# Reshaping a nanobody against a YdhG-like protein

A loop tryptophan marked the binding site on the target, a YdhG-like domain-containing protein from Bacteroidota. The starting nanobody gathered side chains from CDR1 and CDR2 around it, while CDR3 reached across neighboring strands. All structures and outcomes here were computed, and none was measured in an assay.

Target sequence: MNNQVTEYIENAPIEQKEMMKIIRELIHQNVPNLIEEFKWNRPVFKTTKDFAYFQVNKNYLTLGFSMDIDKIIDPKNKLEGTGKTMRHIKLKHTTEIDRTELKTWFLAITNN

Starting nanobody: QVQLVETGGGLVQPGGSLRLSCAASGFTFILYIMGWARQVPGKGLEWVSYINGDGEAKYQDSVKGRFTISRDNAKSTVYLQMNSLKPEDTAVYYCATFDVDLDGEAEIDSWGQGTQVTVSS

Backbone model:
């Protein structure tokens, strides 16, 4: 557990703090040998390369995906972004977190 | 209540300088990527510069070398020093928070009311 990542999460507004705690735990439970980094003053999660990040915003949390995004199966079309290497979702409330879906996504992008 | 209040705009001659300030409140300042966007007459809103909580900054090519962004985390304030101003820098300048991906692609999240900068003889 990276102390700078912990401090970022603990200083966030309450809803975003809880969402990041849930997702951080989900990543640790499902991605072996992950490394937590703190880049550009926000949490980044890495295996062979950076695969996800958090960004606190005014009214939502951004969860970004930065590795093998073409492996994500997104039938509900939740992913946003037009670049070749990155996608993200924006989360306003903890009730928007689909743990089964995110587990599937993290497994897909990190099994390289 | 997120608030961003810009000051320091005005009328200046070409080659002149201005310093913009933005007072931020209602959020934990150091967590946010702060910066400036501008709206040039007849064009859309475009990012100018942004700076993370550690003081690392990025600049639009058209202002690089002339503008300097900085932040004071203790005062929750972000600054834009604008030197060697040109008529094409005439715009409304907005203090903003940015959502920036790992490749540096920036989306403007929140912005203030703006301050007019006019560069004219």
């Amino acid at each position: 557990m990276n102390n700078q990542v912990t401090e970022y999460i603990e200083n966030a507004p309450i809803e975003q703090k809880e969402m990041m705690k849930i997702i951080r735990e989900l990543i640790h439970q499902n991605v072996p040998n992950l490394i937590e980094e703190f880049k550009w003053n926000r949490p980044v999660f890495k295996t062979t390369k950076d695969f996800a990040y958090f960004q606190v915003n005014k009214n939502y949390l951004t969860l970004g995906f930065s590795m093998d995004i073409d492996k994500i199966i997104d039938p509900k079309n939740k992913l946003e972004g037009t670049g070749k290497t990155m996608r993200h979702i924006k989360l306003k409330h903890t009730t928007e977190i689909d743990r089964t879906e995110l587990k599937t996504w993290f497994l897909a992008i990190t099994n390289n | 209540q997120v608030q961003l209040v810009e000051t320091g705009g005005g009328l200046v001659q070409p080659g002149g300088s201005l310093r913009l300030s933005c007072a931020a409140s209602g959020f934990t300042f150091i967590l946010y990527i702060m910066g400036w966007a501008r709206q040039v007459p007849g064009k859309g809103l475009e990012w100018v510069s942004y700076i993370n909580g550690d003081g690392e900054a990025k600049y639009q090519d058209s202002v690089k070398g002339r503008f300097t962004i900085s932040r004071d985390n203790a005062k929750s304030t972000v600054y834009l020093q604008m030197n060697s101003l040109k008529p094409e820098d005439t715009a409304v300048y907005y203090c903003a928070t940015f959502d920036v991906d790992l490749d540096g692609e920036a989306e403007i999240d929140s912005w203030g009311q703006g301050t007019q900068v006019t560069v004219s003889s």

Residues are numbered sequentially along each chain, with no antibody numbering scheme. Every replacement was in the nanobody, and each mutant was built on and compared with the baseline, the best design up to that point.

## Ile33Leu and Leu102Tyr

Ile33 in CDR1 rested against the target's Trp40, and Leu102 in CDR3 against its Tyr53 and Met86. Replacing both made predicted binding much weaker, and the baseline stayed. No reliable complex emerged, so altered branching at 33 and added bulk at 102 both remained suspects.

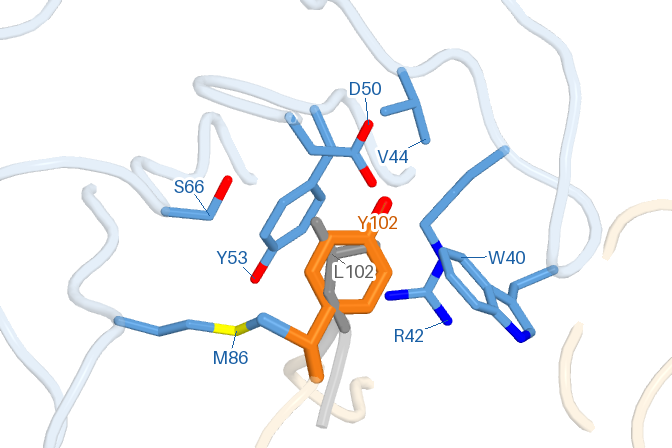
Leu102Tyr near target Tyr53 and Met86, with the old side chain gray, the new one orange and target residues blue. In every panel, a dashed line is a polar contact in that particular model; only those that persist from model to model count as bonds in the text.

## Leu31Tyr

Leu31 in CDR1 lay against Tyr8 and Asn11 on a target helix. Predicted affinity increased with tyrosine, and this mutant became the baseline. Tyr31 kept both partners and also reached the target's Phe38. Its broad ring probably covered the patch better, although several contacts elsewhere were lost.

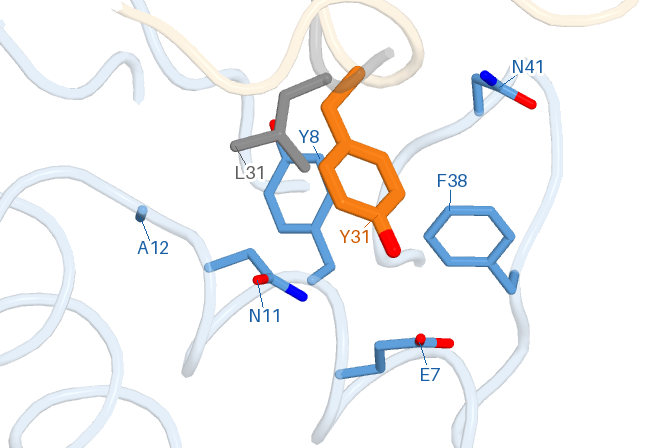
Leu31Tyr beside target Tyr8, Asn11 and Phe38.

## Phe98Tyr and Val100Ile

In CDR3, Phe98 grazed the target's Gln55 and Asn57, while the backbone of Val100 hydrogen-bonded to its Arg42. The pair was predicted to be severely damaging and was dropped. The mutant could not be placed with confidence. Both replacements added size, so crowding was one possible cause.

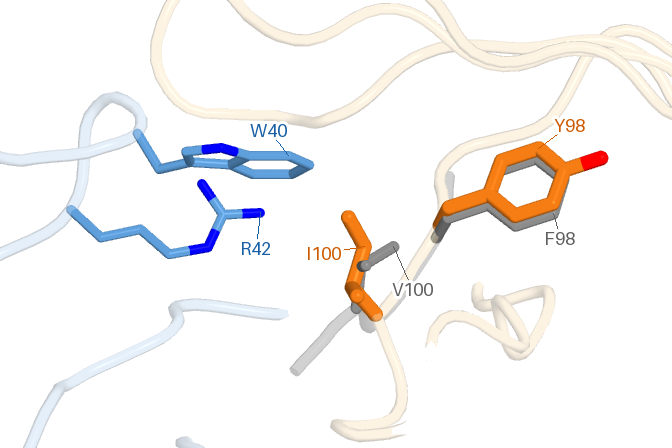
Val100Ile and Phe98Tyr, shown with target Trp40 and Arg42.

## Glu105Leu and Glu107Trp

Glu105 in CDR3 hydrogen-bonded to the target's Thr82, and Glu107 formed a salt bridge with its Lys90. Predicted affinity decreased sharply, leaving the baseline unchanged. No dependable binding mode was found. Leucine and tryptophan lack the carboxylates that made those bonds, but either replacement could have been responsible.

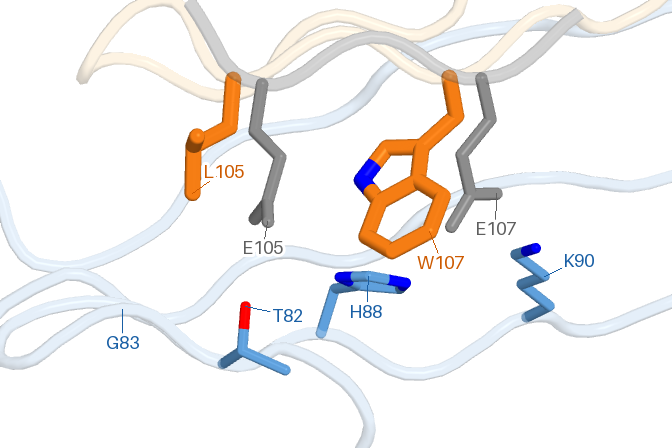
Glu107Trp and Glu105Leu near target Thr82 and Lys90.

## Ile30Tyr

Ile30 in CDR1 used its backbone to hydrogen-bond with the target's Asn41. With tyrosine, predicted binding was stronger, and the replacement was kept. Tyr30 both hydrogen-bonded to Asn41 and lay against it, suggesting that a polar aromatic suited this amide. The nanobody's Tyr50 and Lys58 also regained contact with target Trp40.

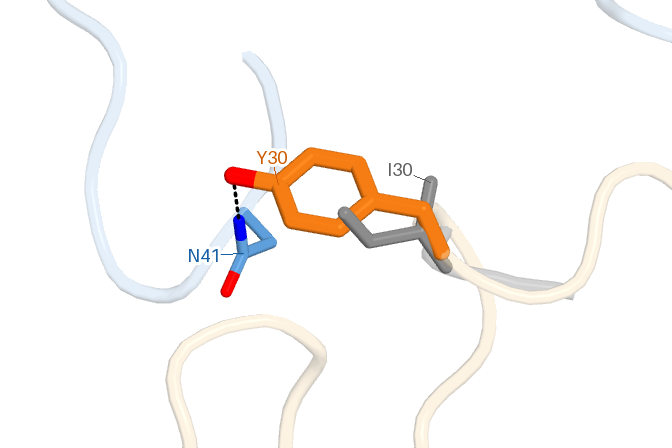
Ile30Tyr next to target Asn41.

## Leu102Met

Leu102 sat against the target's Tyr53 and Met86. Methionine was predicted to be damaging and was not adopted. It kept both partners and added target Arg42, but the nanobody's Asp101 lost its backbone bond to that arginine, and Glu56 and Lys58 left target Trp40. The longer, more flexible chain may have seated the loop less well.

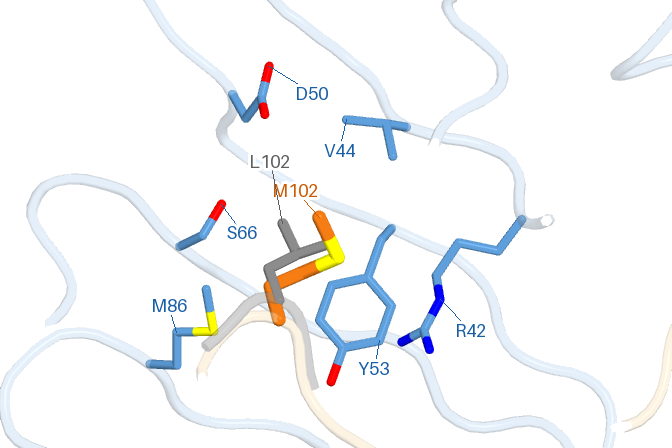
Leu102Met among target Arg42, Tyr53 and Met86.

## Tyr32Ile and Asp109Ser

Tyr32 in CDR1 touched the target's Val56 and Asn57. Asp109 in CDR3 also touched Asn57 and hydrogen-bonded to the backbone of target Lys58. Together the replacements were predicted to be advantageous, and both entered the baseline.

Ile32 kept the old partners and added Lys58, while Ser109 hydrogen-bonded to target Tyr60. The nanobody's Phe27 now met target Lys58, and Tyr31 and Ile33 engaged target Gln55, though Tyr31 left Phe38. Smaller side chains may have let CDR1 settle closer, but neither replacement was tested alone.

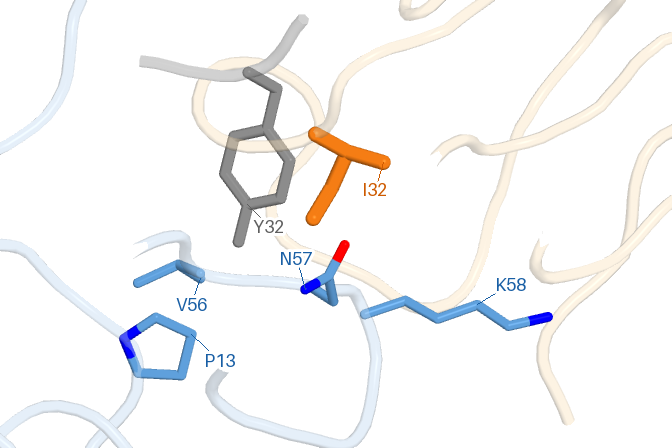
Tyr32Ile beside target Val56, Asn57 and Lys58.

## Tyr30Leu

Tyr30 lay against the target's Asn41 and hydrogen-bonded to it. Leucine brought a large decrease in predicted affinity, so tyrosine stayed. Leu30 only brushed Asn41, and neighboring Tyr31 lost its packing with target Asn11. Since tyrosine had also outperformed isoleucine, this position seemed to need more than an aliphatic side chain.

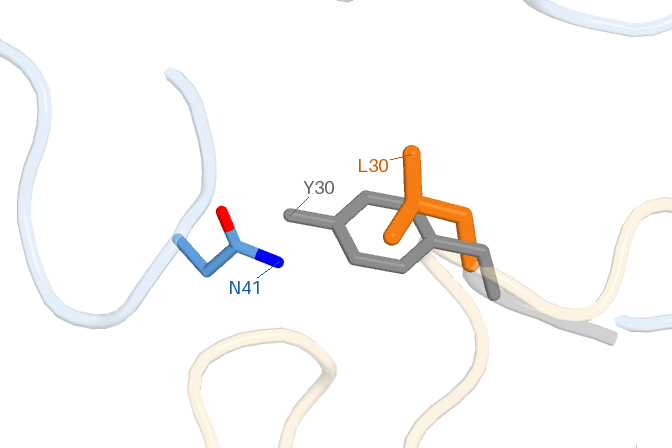
Tyr30Leu with target Asn41.

## Tyr31Leu

By now Tyr31 nestled among the target's Tyr8, Asn11, Ala12 and Val56, hydrogen-bonding to the Tyr8 backbone and, through its own backbone, to Gln55. Restoring leucine made predicted binding far weaker, and the mutant was discarded. Its placement was uncertain, although the starting design had accommodated leucine. The interface may have come to depend on the ring and hydroxyl.

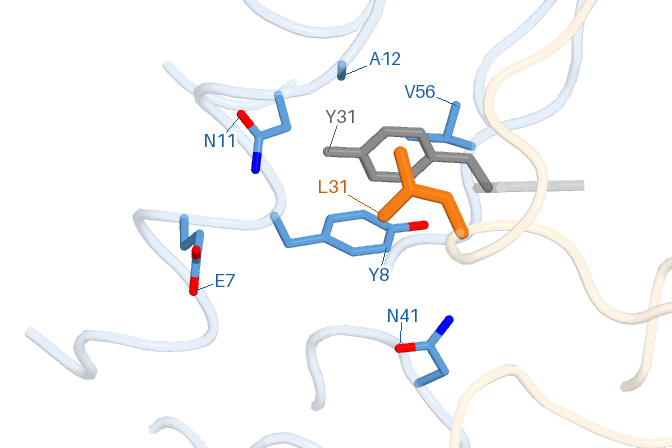
Tyr31Leu among target Tyr8, Asn11, Ala12 and Val56.

## Asp101Trp

Asp101 in CDR3 touched the target's Met86 and bonded through its backbone to Arg42. Tryptophan was predicted to be tolerated, with no clear gain, so aspartate was retained. The backbone bond survived, and the ring leaned on target His88 instead. The nanobody's Asp99 lost its bond to Thr62 and Glu107 its salt bridge, perhaps offsetting the new packing. A main-chain contact plausibly left freedom in the choice of side chain.

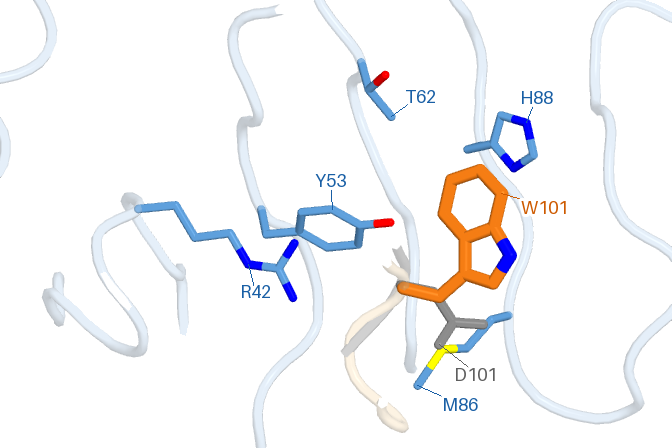
Asp101Trp near target Arg42, Met86 and His88.

## Phe27Tyr and Ile33Asn

Phe27 in CDR1 contacted the target's Lys58, and Ile33 its Trp40 and Gln55. Predicted affinity fell steeply, and neither replacement was kept. Tyr27 added target Pro13, but Asn33 merely skimmed Arg42 and Gln55, and the nanobody's Tyr50 and Asn52 lost their packing against Trp40. Loss of hydrophobic cover for that tryptophan was a likely cause, though not an isolated one.

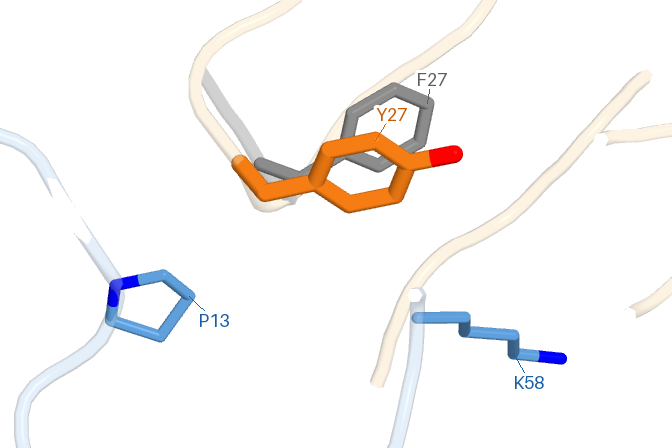
Phe27Tyr near target Pro13 and Lys58, with the old binder laid onto the new pose.

## Asp99Met

Asp99 in CDR3 hydrogen-bonded to the target's Tyr60 and Thr62. Methionine was predicted to be highly damaging, and the baseline held. The model gave no trustworthy arrangement. A short carboxylate accepts hydrogen bonds from hydroxyl groups well, and a long nonpolar chain probably could not stand in for it.

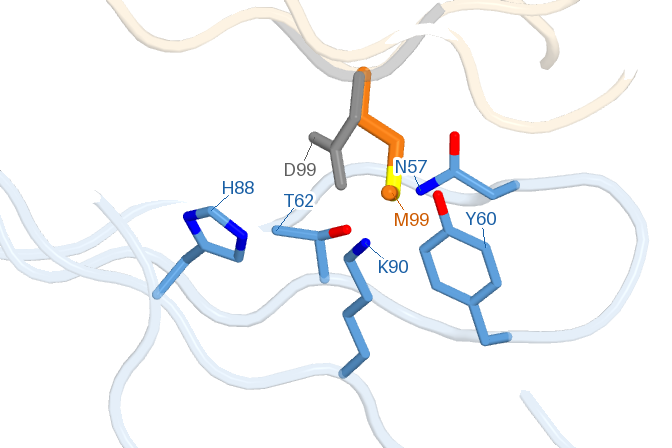
Asp99Met near target Tyr60 and Thr62, with the mutant laid onto the earlier design's pose.

## Asn52Ser

Asn52 in CDR2 bordered the target's Trp40. Serine weakened predicted binding and was set aside. It still touched the tryptophan, but the nanobody's Ile33 lost Trp40 and Gln55, and Asp99 lost its bond to Thr62. The larger amide may have helped hold the surrounding interface in register.

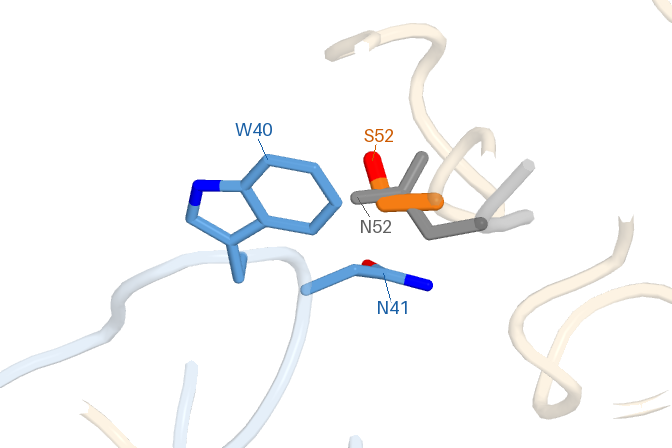
Asn52Ser beside target Trp40 and Asn41.

## Ile32Asp and Glu56Ile

Ile32 lay along the target's Val56, Asn57 and Lys58, while Glu56 in CDR2 flanked its Trp40. Much weaker predicted binding followed, and both were rejected. No convincing complex was obtained. Burying a charge where isoleucine had fitted could have been costly, but the replacement at 56 might also have contributed.

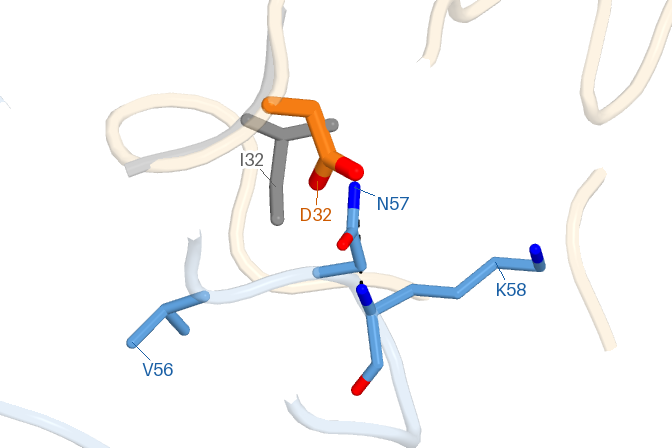
Ile32Asp with target Val56, Asn57 and Lys58.

## Leu102Gln

Leu102 still occupied the patch formed by target Tyr53 and Met86. Predicted affinity decreased greatly with glutamine, so leucine remained. The mutant had no well-defined position on the target. A polar amide probably suited this hydrophobic surface poorly, and methionine's milder setback suggested that both polarity and shape mattered.

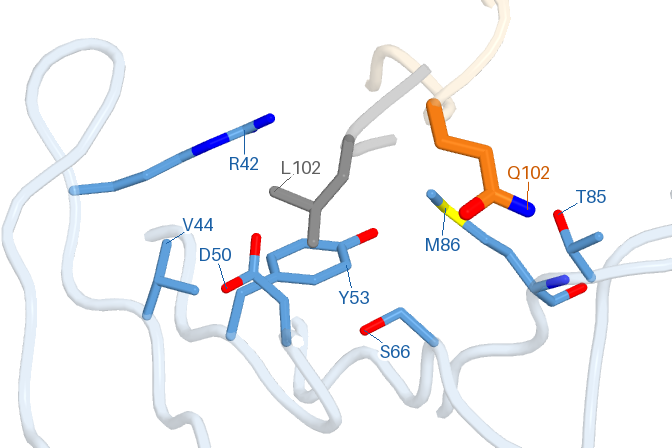
Leu102Gln near target Tyr53 and Met86, with the mutant laid onto the earlier design's pose.

## Tyr31Gly

Tyr31 filled the space between the target's Tyr8, Asn11, Ala12 and Val56. Glycine was predicted to be very damaging and was not carried forward. As with leucine, the binding mode became uncertain. Removing the side chain would forfeit its packing and might also loosen CDR1.

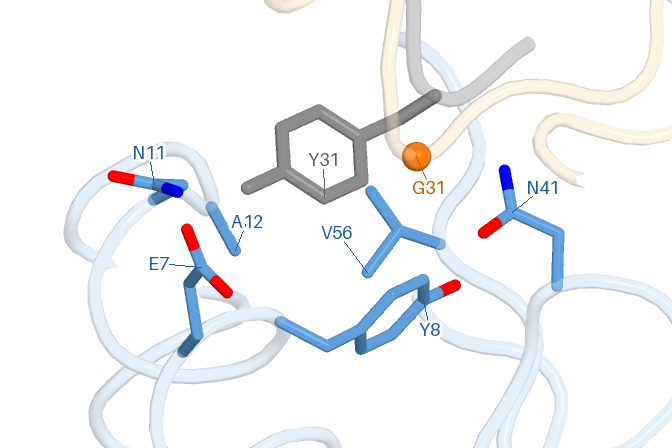
Tyr31Gly among target Tyr8, Asn11, Ala12 and Val56.

## Thr28Arg and Asp54Ser

Thr28 in CDR1 made only glancing contact with the target's Pro13, and Asp54 in CDR2 touched its Asn41. Predicted binding grew stronger, making this mutant the baseline. Arg28 lay against Pro13 and hydrogen-bonded to the backbone of target Asn11, while Ser54 kept the Asn41 contact. Arginine's reach offered a plausible explanation, but removing the acid at 54 may have helped too.

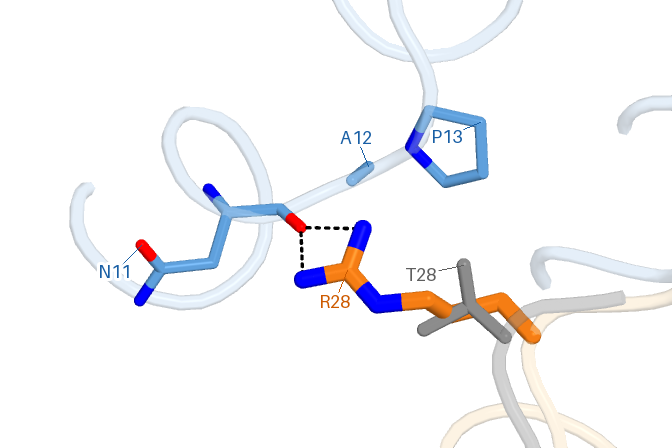
Thr28Arg near target Asn11, Ala12 and Pro13.

## Asp99Ile and Leu102Arg

Asp99 now hydrogen-bonded to the target's Asn57, Tyr60 and Thr62 and formed a salt bridge with its Lys90. Leu102 touched target Val44, Asp50, Tyr53 and Met86. The pair caused a large drop in predicted affinity, and the baseline stood. No credible complex was modelled. Either could have sufficed, given how a nonpolar residue at 99 and a polar one at 102 had fared alone.

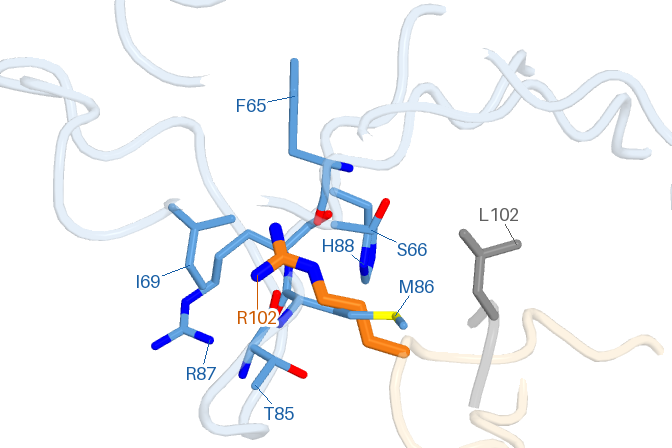
Leu102Arg near target Ser66, Thr85 and Met86, with the mutant laid onto the earlier design's pose.

## The final design and what the target favors

The best design carried Thr28Arg, Ile30Tyr, Leu31Tyr, Tyr32Ile, Asp54Ser and Asp109Ser. Its predicted binding was far stronger than that of the starting nanobody, and its interface was modelled with confidence.

Final nanobody: QVQLVETGGGLVQPGGSLRLSCAASGFRFYYIIMGWARQVPGKGLEWVSYINGSGEAKYQDSVKGRFTISRDNAKSTVYLQMNSLKPEDTAVYYCATFDVDLDGEAEISSWGQGTQVTVSS

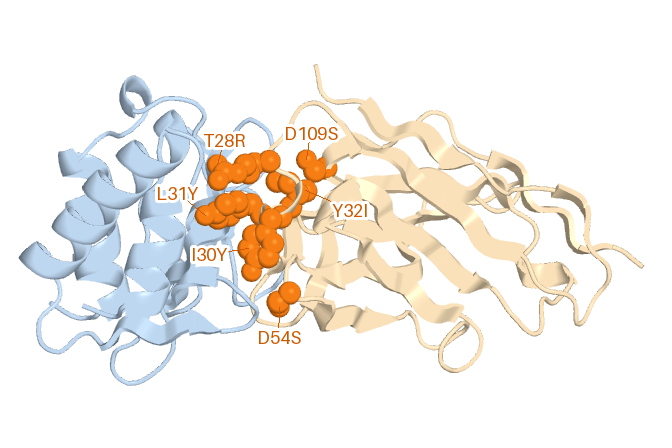
The final complex, with the target pale blue, the nanobody pale orange and side chains that differ from the start as orange spheres.

In CDR1, the predictions favored tyrosine at 30 against the target's Asn41, and at 31 against its Tyr8, Asn11 and Ala12. They also favored Arg28 reaching target Pro13, Ile32 beside target Asn57 and Lys58, and serines at 54 and 109, although these arrived in pairs. Around target Trp40, they supported keeping Asn52 and, less directly, the hydrophobic Ile33.

In CDR3, the predictions favored a short acid at 99 for the target's Asn57, Tyr60, Thr62 and Lys90, and leucine at 102 for its Tyr53 and Met86. Position 101, bonded through its backbone, had room for a large ring. The changes to avoid, by these predictions, were aliphatic residues at 30 or 31, glycine at 31, a nonpolar residue at 99, and a polar or more flexible one at 102.